# Mutating a helical minibinder against Gp37

The starting design is a 63-residue minibinder that lays two helices against a β-sheet and its neighbouring loops in the Gp37 protein of Enterobacterales. All structures and outcomes described here are computed predictions, and none has been checked by experiment.

Target sequence: MNTLNILNDTVNRLQRALPRLACELFPDDPDSYRLNHDIGALLVSYSNTDFGVSQAVDYVMQEQPVRVVVTLVFRSLNSSRGAISALDEVRRVLAGFRPRGCHAPYVLVSEKCLGFASGVWQFALVVQARSMFVQDEPEAPAGIPASLYQEEVS

Starting binder sequence: SEEDEMFNELLSMGARGWKEAIDLFVEADDSDGDDAEKLEKEAKEILKKVNKEMDEFAEKQKN

Predicted structure:
Amino acid sequence: MNTLNILNDTVNRLQRALPRLACELFPDDPDSYRLNHDIGALLVSYSNTDFGVSQAVDYVMQEQPVRVVVTLVFRSLNSSRGAISALDEVRRVLAGFRPRGCHAPYVLVSEKCLGFASGVWQFALVVQARSMFVQDEPEAPAGIPASLYQEEVS
Amino acid sequence: SEEDEMFNELLSMGARGWKEAIDLFVEADDSDGDDAEKLEKEAKEILKKVNKEMDEFAEKQKN
Repeated sequence: MNTLNILNDTVNRLQRALPRLACELFPDDPDSYRLNHDIGALLVSYSNTDFGVSQAVDYVMQEQPVRVVVTLVFRSLNSSRGAISALDEVRRVLAGFRPRGCHAPYVLVSEKCLGFASGVWQFALVVQARSMFVQDEPEAPAGIPASLYQEEVS
Repeated sequence: SEEDEMFNELLSMGARGWKEAIDLFVEADDSDGDDAEKLEKEAKEILKKVNKEMDEFAEKQKN
């Protein structure tokens, strides 16, 4: 299970569904971020995971509810090209979408206006998709090669 | 355009602080009472500082 794959799947989903908006991962260097786009941006980032208790006594297997934030940065609020319209669209695009490696789809967690400064409206939408964290196997007991496991077919 | 360039400068100024504040709000949602209140206050102070810096930058560009 790879958190970066979840983020990339989320970016790809938003890009395909909302091609009129810029959508990308939150920049590694925020201080040099530039948007070559005249409507607005959706910035996708990992926030946190509140791991569940292990489901086994002598083996680590636990729920991994991955929280992801979509930051919306827009030049207008109420127009058809504004932040409110974009929030509506992002909710619809992400709710029910299941990133690869997750056993449950995104649910909506919370949404906040972060503010307005100098013509820039800022919002955050928090979503959560559930995956399972499973420890790496201890060194295999003699005689049981990992190659005997089958891949699941969907 | 000059409006696009101003918008990009404002994004560059704000992005780090937005992420910091967002993460604090998310942590506050998982916290109780006084701890949640402290985290929300910290997040709001970060946003206030960021928004002030953006407004000061934009005001300087008018002159």

Helix 1 supplies most of the interface. Its Phe7, Leu11, Trp18 and Ile22 form a hydrophobic stripe across target Leu35, Val73, Val120 and Leu114, while its Asp4 and Asp30 form salt bridges with target Arg75 and Arg67. Helix 2 rests along the target from Leu114 to Val120. Each new design is compared with its parent, the best design so far.

## Design 1: p.Trp18Leu

With p.Trp18Leu, the modelled complex seems more loosely bound. Binder Trp18 lies against target Val73 and Val120 and hydrogen-bonds to Gln122, whereas leucine only touches Gln122. Although still hydrophobic, it lacks the reach and the NH donor of the indole ring, which probably explains the loss.

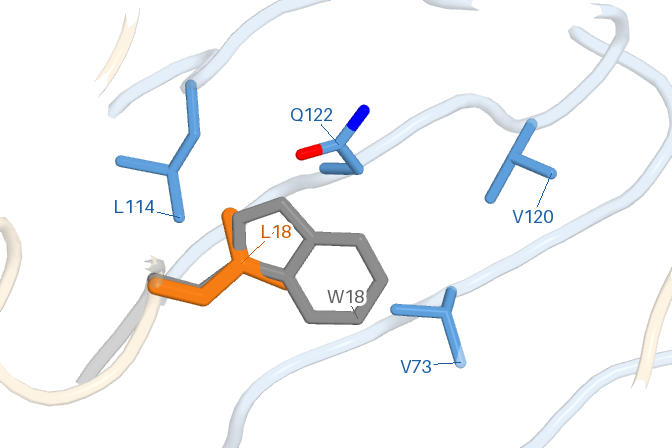
The p.Trp18Leu site, with the old side chain gray, the new one orange, and target Val73, Leu114, Val120 and Gln122 blue. Throughout, dashed lines are the polar contacts of just the one model drawn; the description keeps to bonds found in a majority of the models.

## Design 2: p.Trp18Gln

The prediction for p.Trp18Gln is severely impaired binding. The glutamine cannot be placed reliably, so its contacts offer no explanation, though losing a large ring over the target's valines is a plausible cause. The starting design remains the parent.

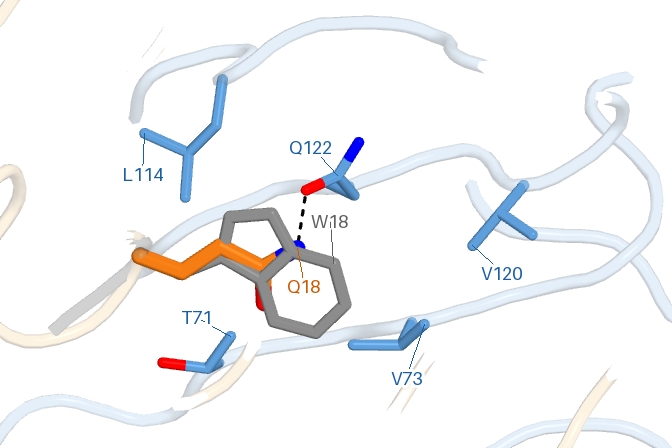
Mutation p.Trp18Gln beside target Thr71, Val73, Leu114, Val120 and Gln122.

## Design 3: p.Asn51His

Mutation p.Asn51His is predicted to be affinity-enhancing. On helix 2, Asn51 touches only target Ala117. Histidine keeps that contact, reaches target Gly115 and hydrogen-bonds to Gln122. Its flat, polar ring appears to suit this strand by covering more surface while offering a hydrogen-bonding partner. This design becomes the parent.

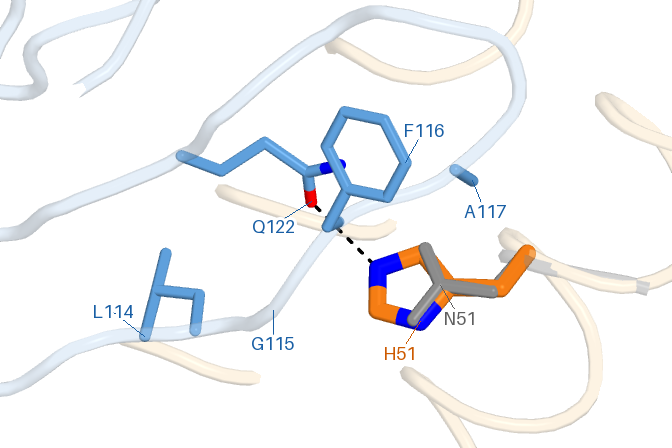
Mutation p.Asn51His beside target Gly115, Ala117 and Gln122.

## Design 4: p.Phe7Gln

All told, the p.Phe7Gln variant is expected to bind far more weakly. Binder Phe7 nestles among target Leu35, Phe74, Arg75 and Val120, but glutamine merely grazes Arg75. The salt bridge from binder Asp4 also disappears, as does some packing by Asn8 and Leu10, suggesting that the ring seats this whole end of the helix.

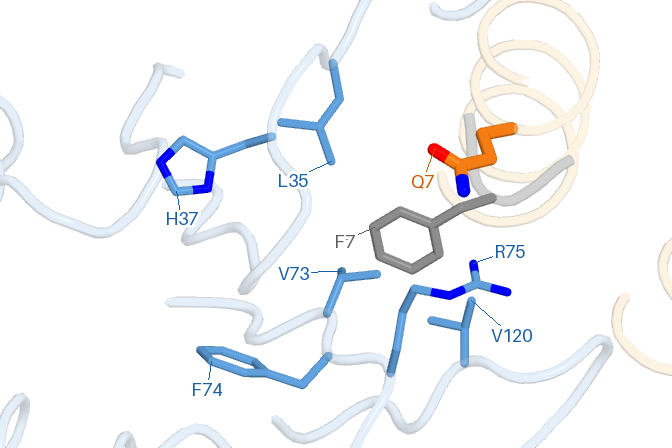
Mutation p.Phe7Gln among target Leu35, Phe74, Arg75 and Val120.

## Design 5: p.Phe7Glu

With p.Phe7Glu, the computed complex seems much more loosely bound. Glutamate forms a salt bridge with target Arg75, but binder Asp4 loses its own bridge to that residue, and the aromatic packing is gone. Exchanging one ion pair for another apparently does little to repay the lost hydrophobic contact.

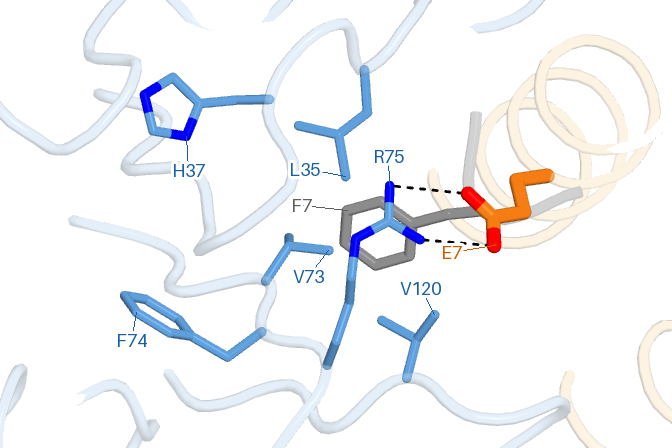
Mutation p.Phe7Glu among target Leu35, Phe74, Arg75 and Val120.

## Design 6: p.Ala15Leu

Modelling of p.Ala15Leu indicates improved binding. The methyl group of Ala15 meets target Phe26 and Pro30, and leucine extends further to Pro27, Tyr33 and Leu43. It probably fills a nonpolar hollow that alanine leaves partly empty. Leu15 joins His51 in the new parent.

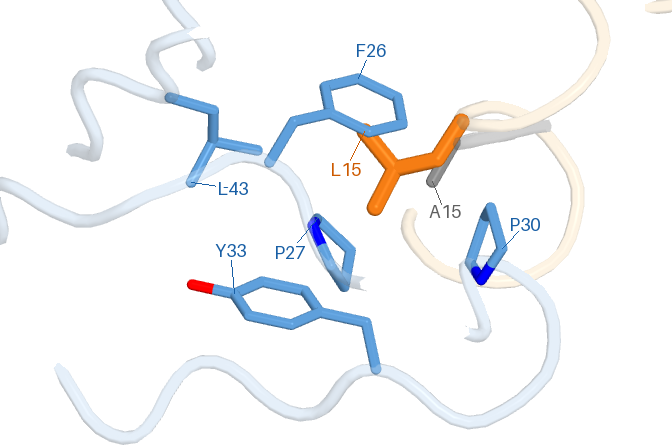
Mutation p.Ala15Leu among target Phe26, Pro27, Pro30, Tyr33 and Leu43.

## Design 7: p.Asn8Glu

The prediction classes p.Asn8Glu as affinity-reducing. Binder Asn8 makes hydrogen bonds with target Arg34 and the backbone of Leu35. Glutamate keeps only packing against Leu35, and binder Glu5 loses its salt bridge to Arg34. A carboxylate cannot donate a hydrogen bond as an amide can, which may matter beside this loop.

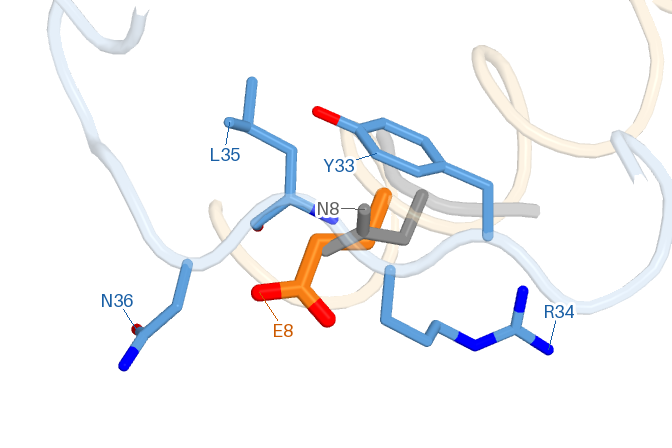
Mutation p.Asn8Glu beside target Tyr33, Arg34, Leu35 and Asn36.

## Design 8: p.Glu27Arg

Overall, the p.Glu27Arg variant is predicted to bind about as well as the parent. Both side chains only brush target Asn48, so this position seems too peripheral for a charge reversal to matter. The mutation is not carried forward.

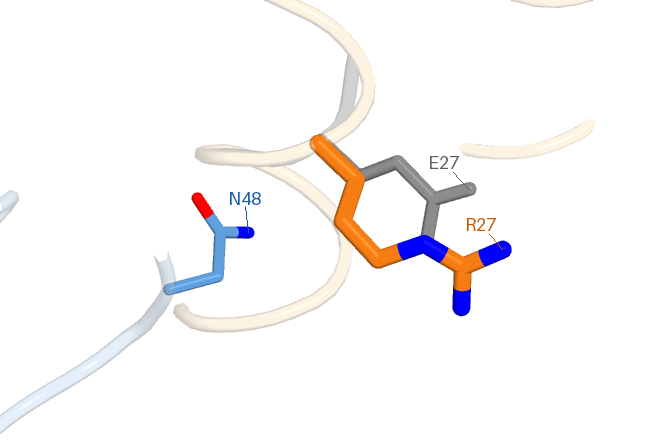
Mutation p.Glu27Arg near target Asn48.

## Design 9: p.Leu10Met, p.Lys19Gln and p.Met54Ile

With p.Leu10Met, p.Lys19Gln and p.Met54Ile, the modelled complex seems less tightly bound. Met10 preserves leucine's contacts with target Ser118 and Val120. Gln19 still touches target Phe26 but gives up lysine's contact with Ser45 and its hydrogen bond to the Tyr46 backbone. Ile54 keeps target Ala117 and loses Val120. The losses at binder positions 19 and 54 are plausible causes, but cannot be separated.

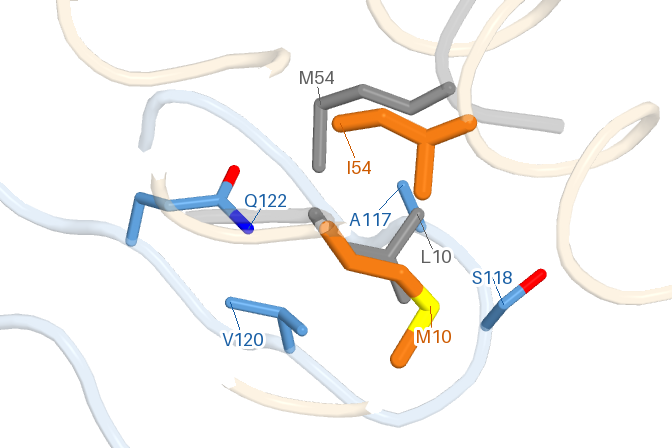
Mutations p.Met54Ile and p.Leu10Met beside target Ala117, Ser118, Val120 and Gln122.

## Design 10: p.Glu27Asn

The computed result for p.Glu27Asn is essentially unaltered binding. Asparagine hydrogen-bonds to target Asn48, which glutamate hardly reaches. Such a bond at the rim may earn little because water can satisfy the same groups. The parent keeps Glu27.

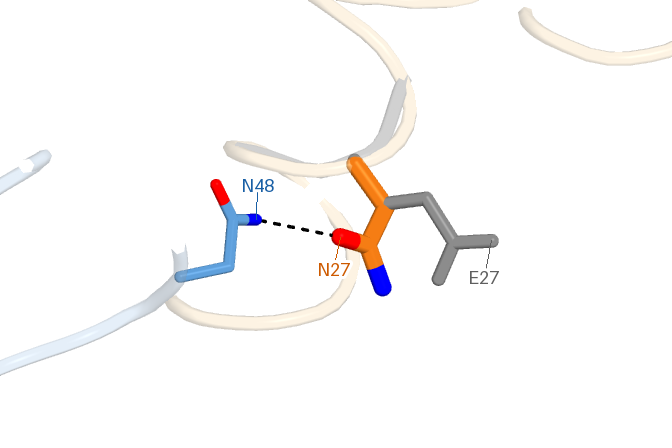
Mutation p.Glu27Asn near target Asn48.

## Design 11: p.Asn8Phe, p.Ile22Met and p.Phe25Ser

The combination of p.Asn8Phe, p.Ile22Met and p.Phe25Ser is predicted to be affinity-reducing. Phe8 trades asparagine's hydrogen bonds for packing against target Leu35, Asn36 and His37. Met22 retains target Val69 and Ala124 but loses Thr71 and Leu114. Ser25 hydrogen-bonds to target Lys112, where phenylalanine covers both Lys112 and Leu114. Thinner coverage of the sheet may contribute, although no single mutation can be blamed.

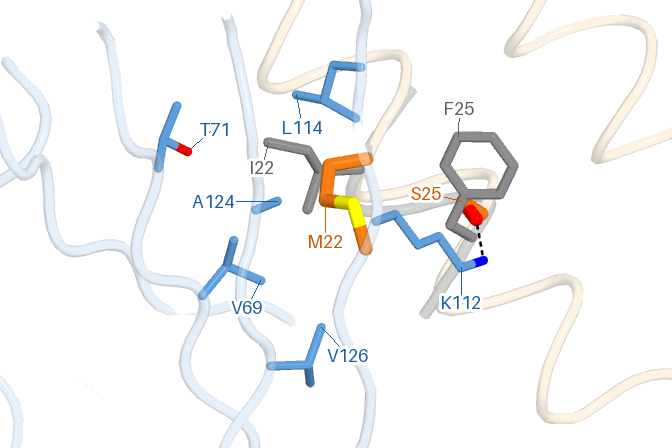
Mutations p.Ile22Met and p.Phe25Ser over target Val69, Thr71, Lys112, Leu114 and Ala124.

## Design 12: p.Leu15Ala, p.Asp23Asn and p.His51Asn

Taken together, p.Leu15Ala, p.Asp23Asn and p.His51Asn give a variant expected to bind much more weakly. Ala15 touches only Phe26 in the target's hollow, and Asn23 loses aspartate's hydrogen bond to target Ser47. Asn51 still bonds to target Gln122 but no longer reaches Gly115. Undoing both earlier gains probably accounts for much of the decline, while the share due to Asn23 is unknown.

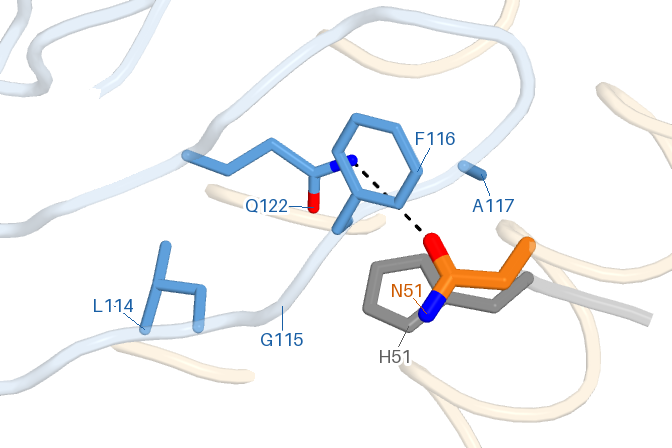
Mutation p.His51Asn beside target Gly115, Ala117 and Gln122.

## Design 13: p.Ser12Val, p.Lys19Ile and p.Phe25Trp

With p.Ser12Val, p.Lys19Ile and p.Phe25Trp, the predicted complex seems far more loosely bound. Val12 adds target Tyr33 to serine's contact with Asp31. Trp25 leaves target Leu114 and spreads from Lys112 onto Ser110, Glu111, Ala124 and Val126. Ile19, like Gln19 earlier, loses target Ser45 and the bond to the Tyr46 backbone. The recurrence hints that lysine matters here, without isolating its effect, and broader contact elsewhere does not rescue the design.

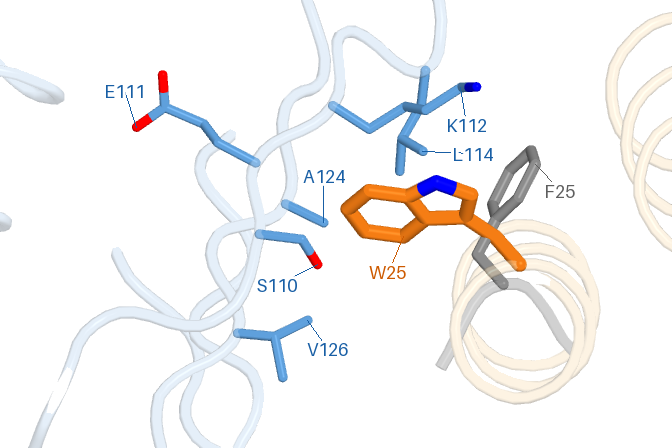
Mutation p.Phe25Trp over target Ser110, Glu111, Lys112, Leu114, Ala124 and Val126.

## Design 14: p.Phe7Tyr, p.Ser12Ala and p.Leu15Met

Modelling of p.Phe7Tyr, p.Ser12Ala and p.Leu15Met indicates impaired binding. Tyr7 keeps the parent's contacts with target Leu35, Arg75 and Val120, and Ala12 still touches target Asp31. Met15 occupies the hollow but misses target Pro27, while binder Leu10 slips off target Val120. These modest shifts point to no clear cause.

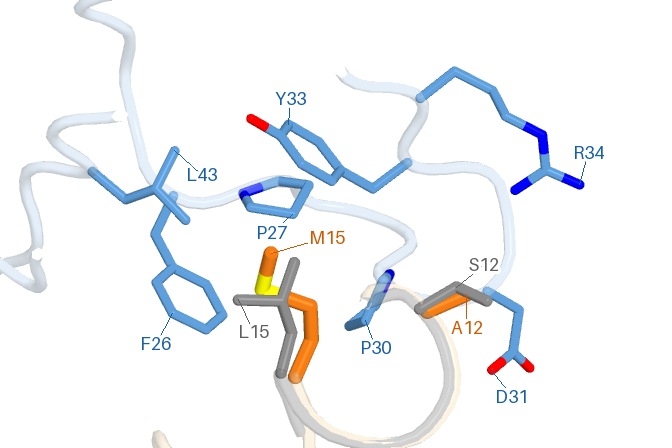
Mutations p.Leu15Met and p.Ser12Ala beside target Phe26, Pro27, Pro30, Asp31, Tyr33 and Leu43.

## Design 15: p.Glu9Tyr

Mutation p.Glu9Tyr is computed to be affinity-reducing. In the parent, Glu9 forms a salt bridge with target Arg34, whereas tyrosine finds no lasting partner. Unlike binder Glu27, this glutamate has an opposite charge to pair with, which likely explains why replacing it has a cost.

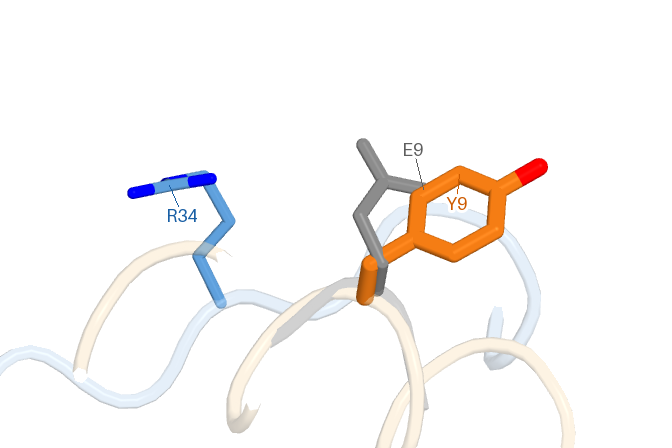
Mutation p.Glu9Tyr near target Arg34.

## Design 16: p.Leu11Lys

All told, the p.Leu11Lys variant is predicted to bind far more weakly. Binder Leu11 sits among target Tyr33, Leu35 and Val73. Lysine keeps the latter two but loses Tyr33, and binder Phe7 parts from Leu35. The likely penalty is the placing of a charged amino group in nonpolar surroundings.

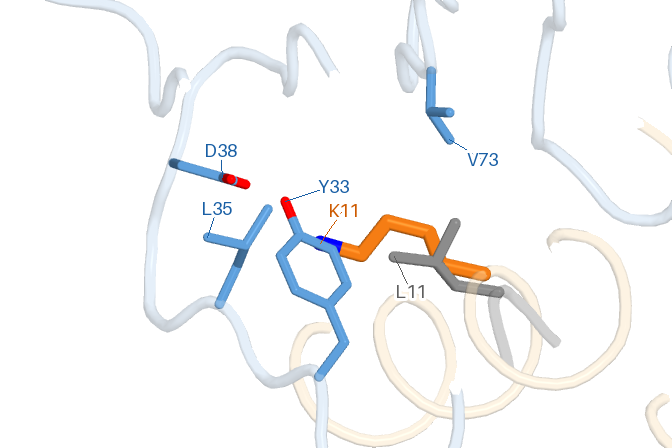
Mutation p.Leu11Lys among target Tyr33, Leu35, Asp38 and Val73.

## Design 17: p.Asn8Ser, p.Leu11Val and p.Asp32Gly

With p.Asn8Ser, p.Leu11Val and p.Asp32Gly, the modelled complex seems more tightly bound. Ser8 packs less than asparagine but preserves the hydrogen bond to the target's Leu35 backbone, and Val11 retains target Tyr33, Leu35 and Val73. Position 32, in the binder's loop, has no stable target contact before or after.

Nearby, binder Ser12 gains hydrogen bonds to target Arg34 and the Pro30 backbone, and binder Phe7 regains target Phe74, although binder Glu5 loses its salt bridge. Smaller side chains may let the helix settle against the loop, but the credit belongs to the set. All three mutations pass into the new parent.

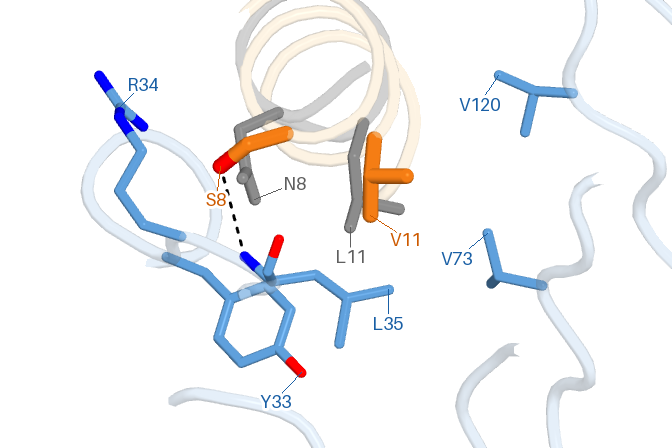
Mutations p.Leu11Val and p.Asn8Ser beside target Tyr33, Arg34, Leu35 and Val73.

## Design 18: p.Trp18Gln

On this parent, the prediction for p.Trp18Gln is again severely impaired binding. Glutamine keeps tryptophan's contact with target Leu114 and its hydrogen bond to Gln122, yet loses Val73 and Val120. Since the bond survives, the value of Trp18 probably lies mainly in its broad nonpolar surface. The mutation is discarded.

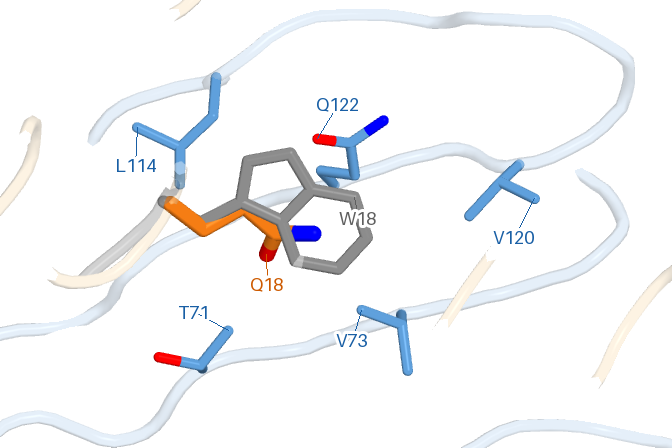
Mutation p.Trp18Gln beside target Thr71, Val73, Leu114, Val120 and Gln122.

## The final design

The best overall is design 17, which carries p.Asn8Ser, p.Leu11Val, p.Ala15Leu, p.Asp32Gly and p.Asn51His. It is predicted to bind far better than the starting design, and its interface is modelled with confidence.

Final binder sequence: SEEDEMFSELVSMGLRGWKEAIDLFVEADDSGGDDAEKLEKEAKEILKKVHKEMDEFAEKQKN

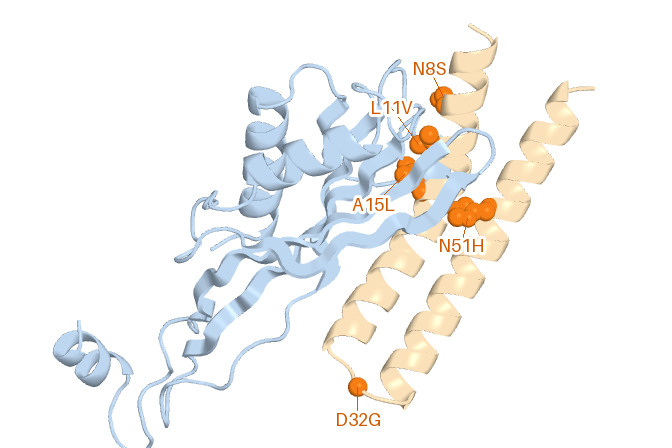
The final complex, with the target pale blue, the binder pale orange and side chains that differ from the start as orange spheres.

## What Gp37 wants from a binder

The predictions favor an unbroken hydrophobic stripe on helix 1. This means phenylalanine at binder position 7 against target Leu35 and Val120, an aliphatic residue at 11 against target Tyr33 and Val73, leucine at 15 in the hollow beside target Phe26, and tryptophan at 18 spanning target Val73 and Val120. Binder Ile22 and Phe25 continue the stripe over target Leu114, though they are changed only in combinations. On helix 2, histidine is favored at 51, facing target Gly115 and Gln122.

Around this core, the favored designs have a small hydrogen-bond donor at binder position 8 for the target's Leu35 backbone, glutamate at 9 for target Arg34 and, less certainly, lysine at 19 for the target's Tyr46 backbone. Binder position 27 tolerates both replacements tried. The predictions argue against glutamine or glutamate at 7, lysine at 11 and smaller side chains at 18, even when the replacement offers a salt bridge or keeps a hydrogen bond.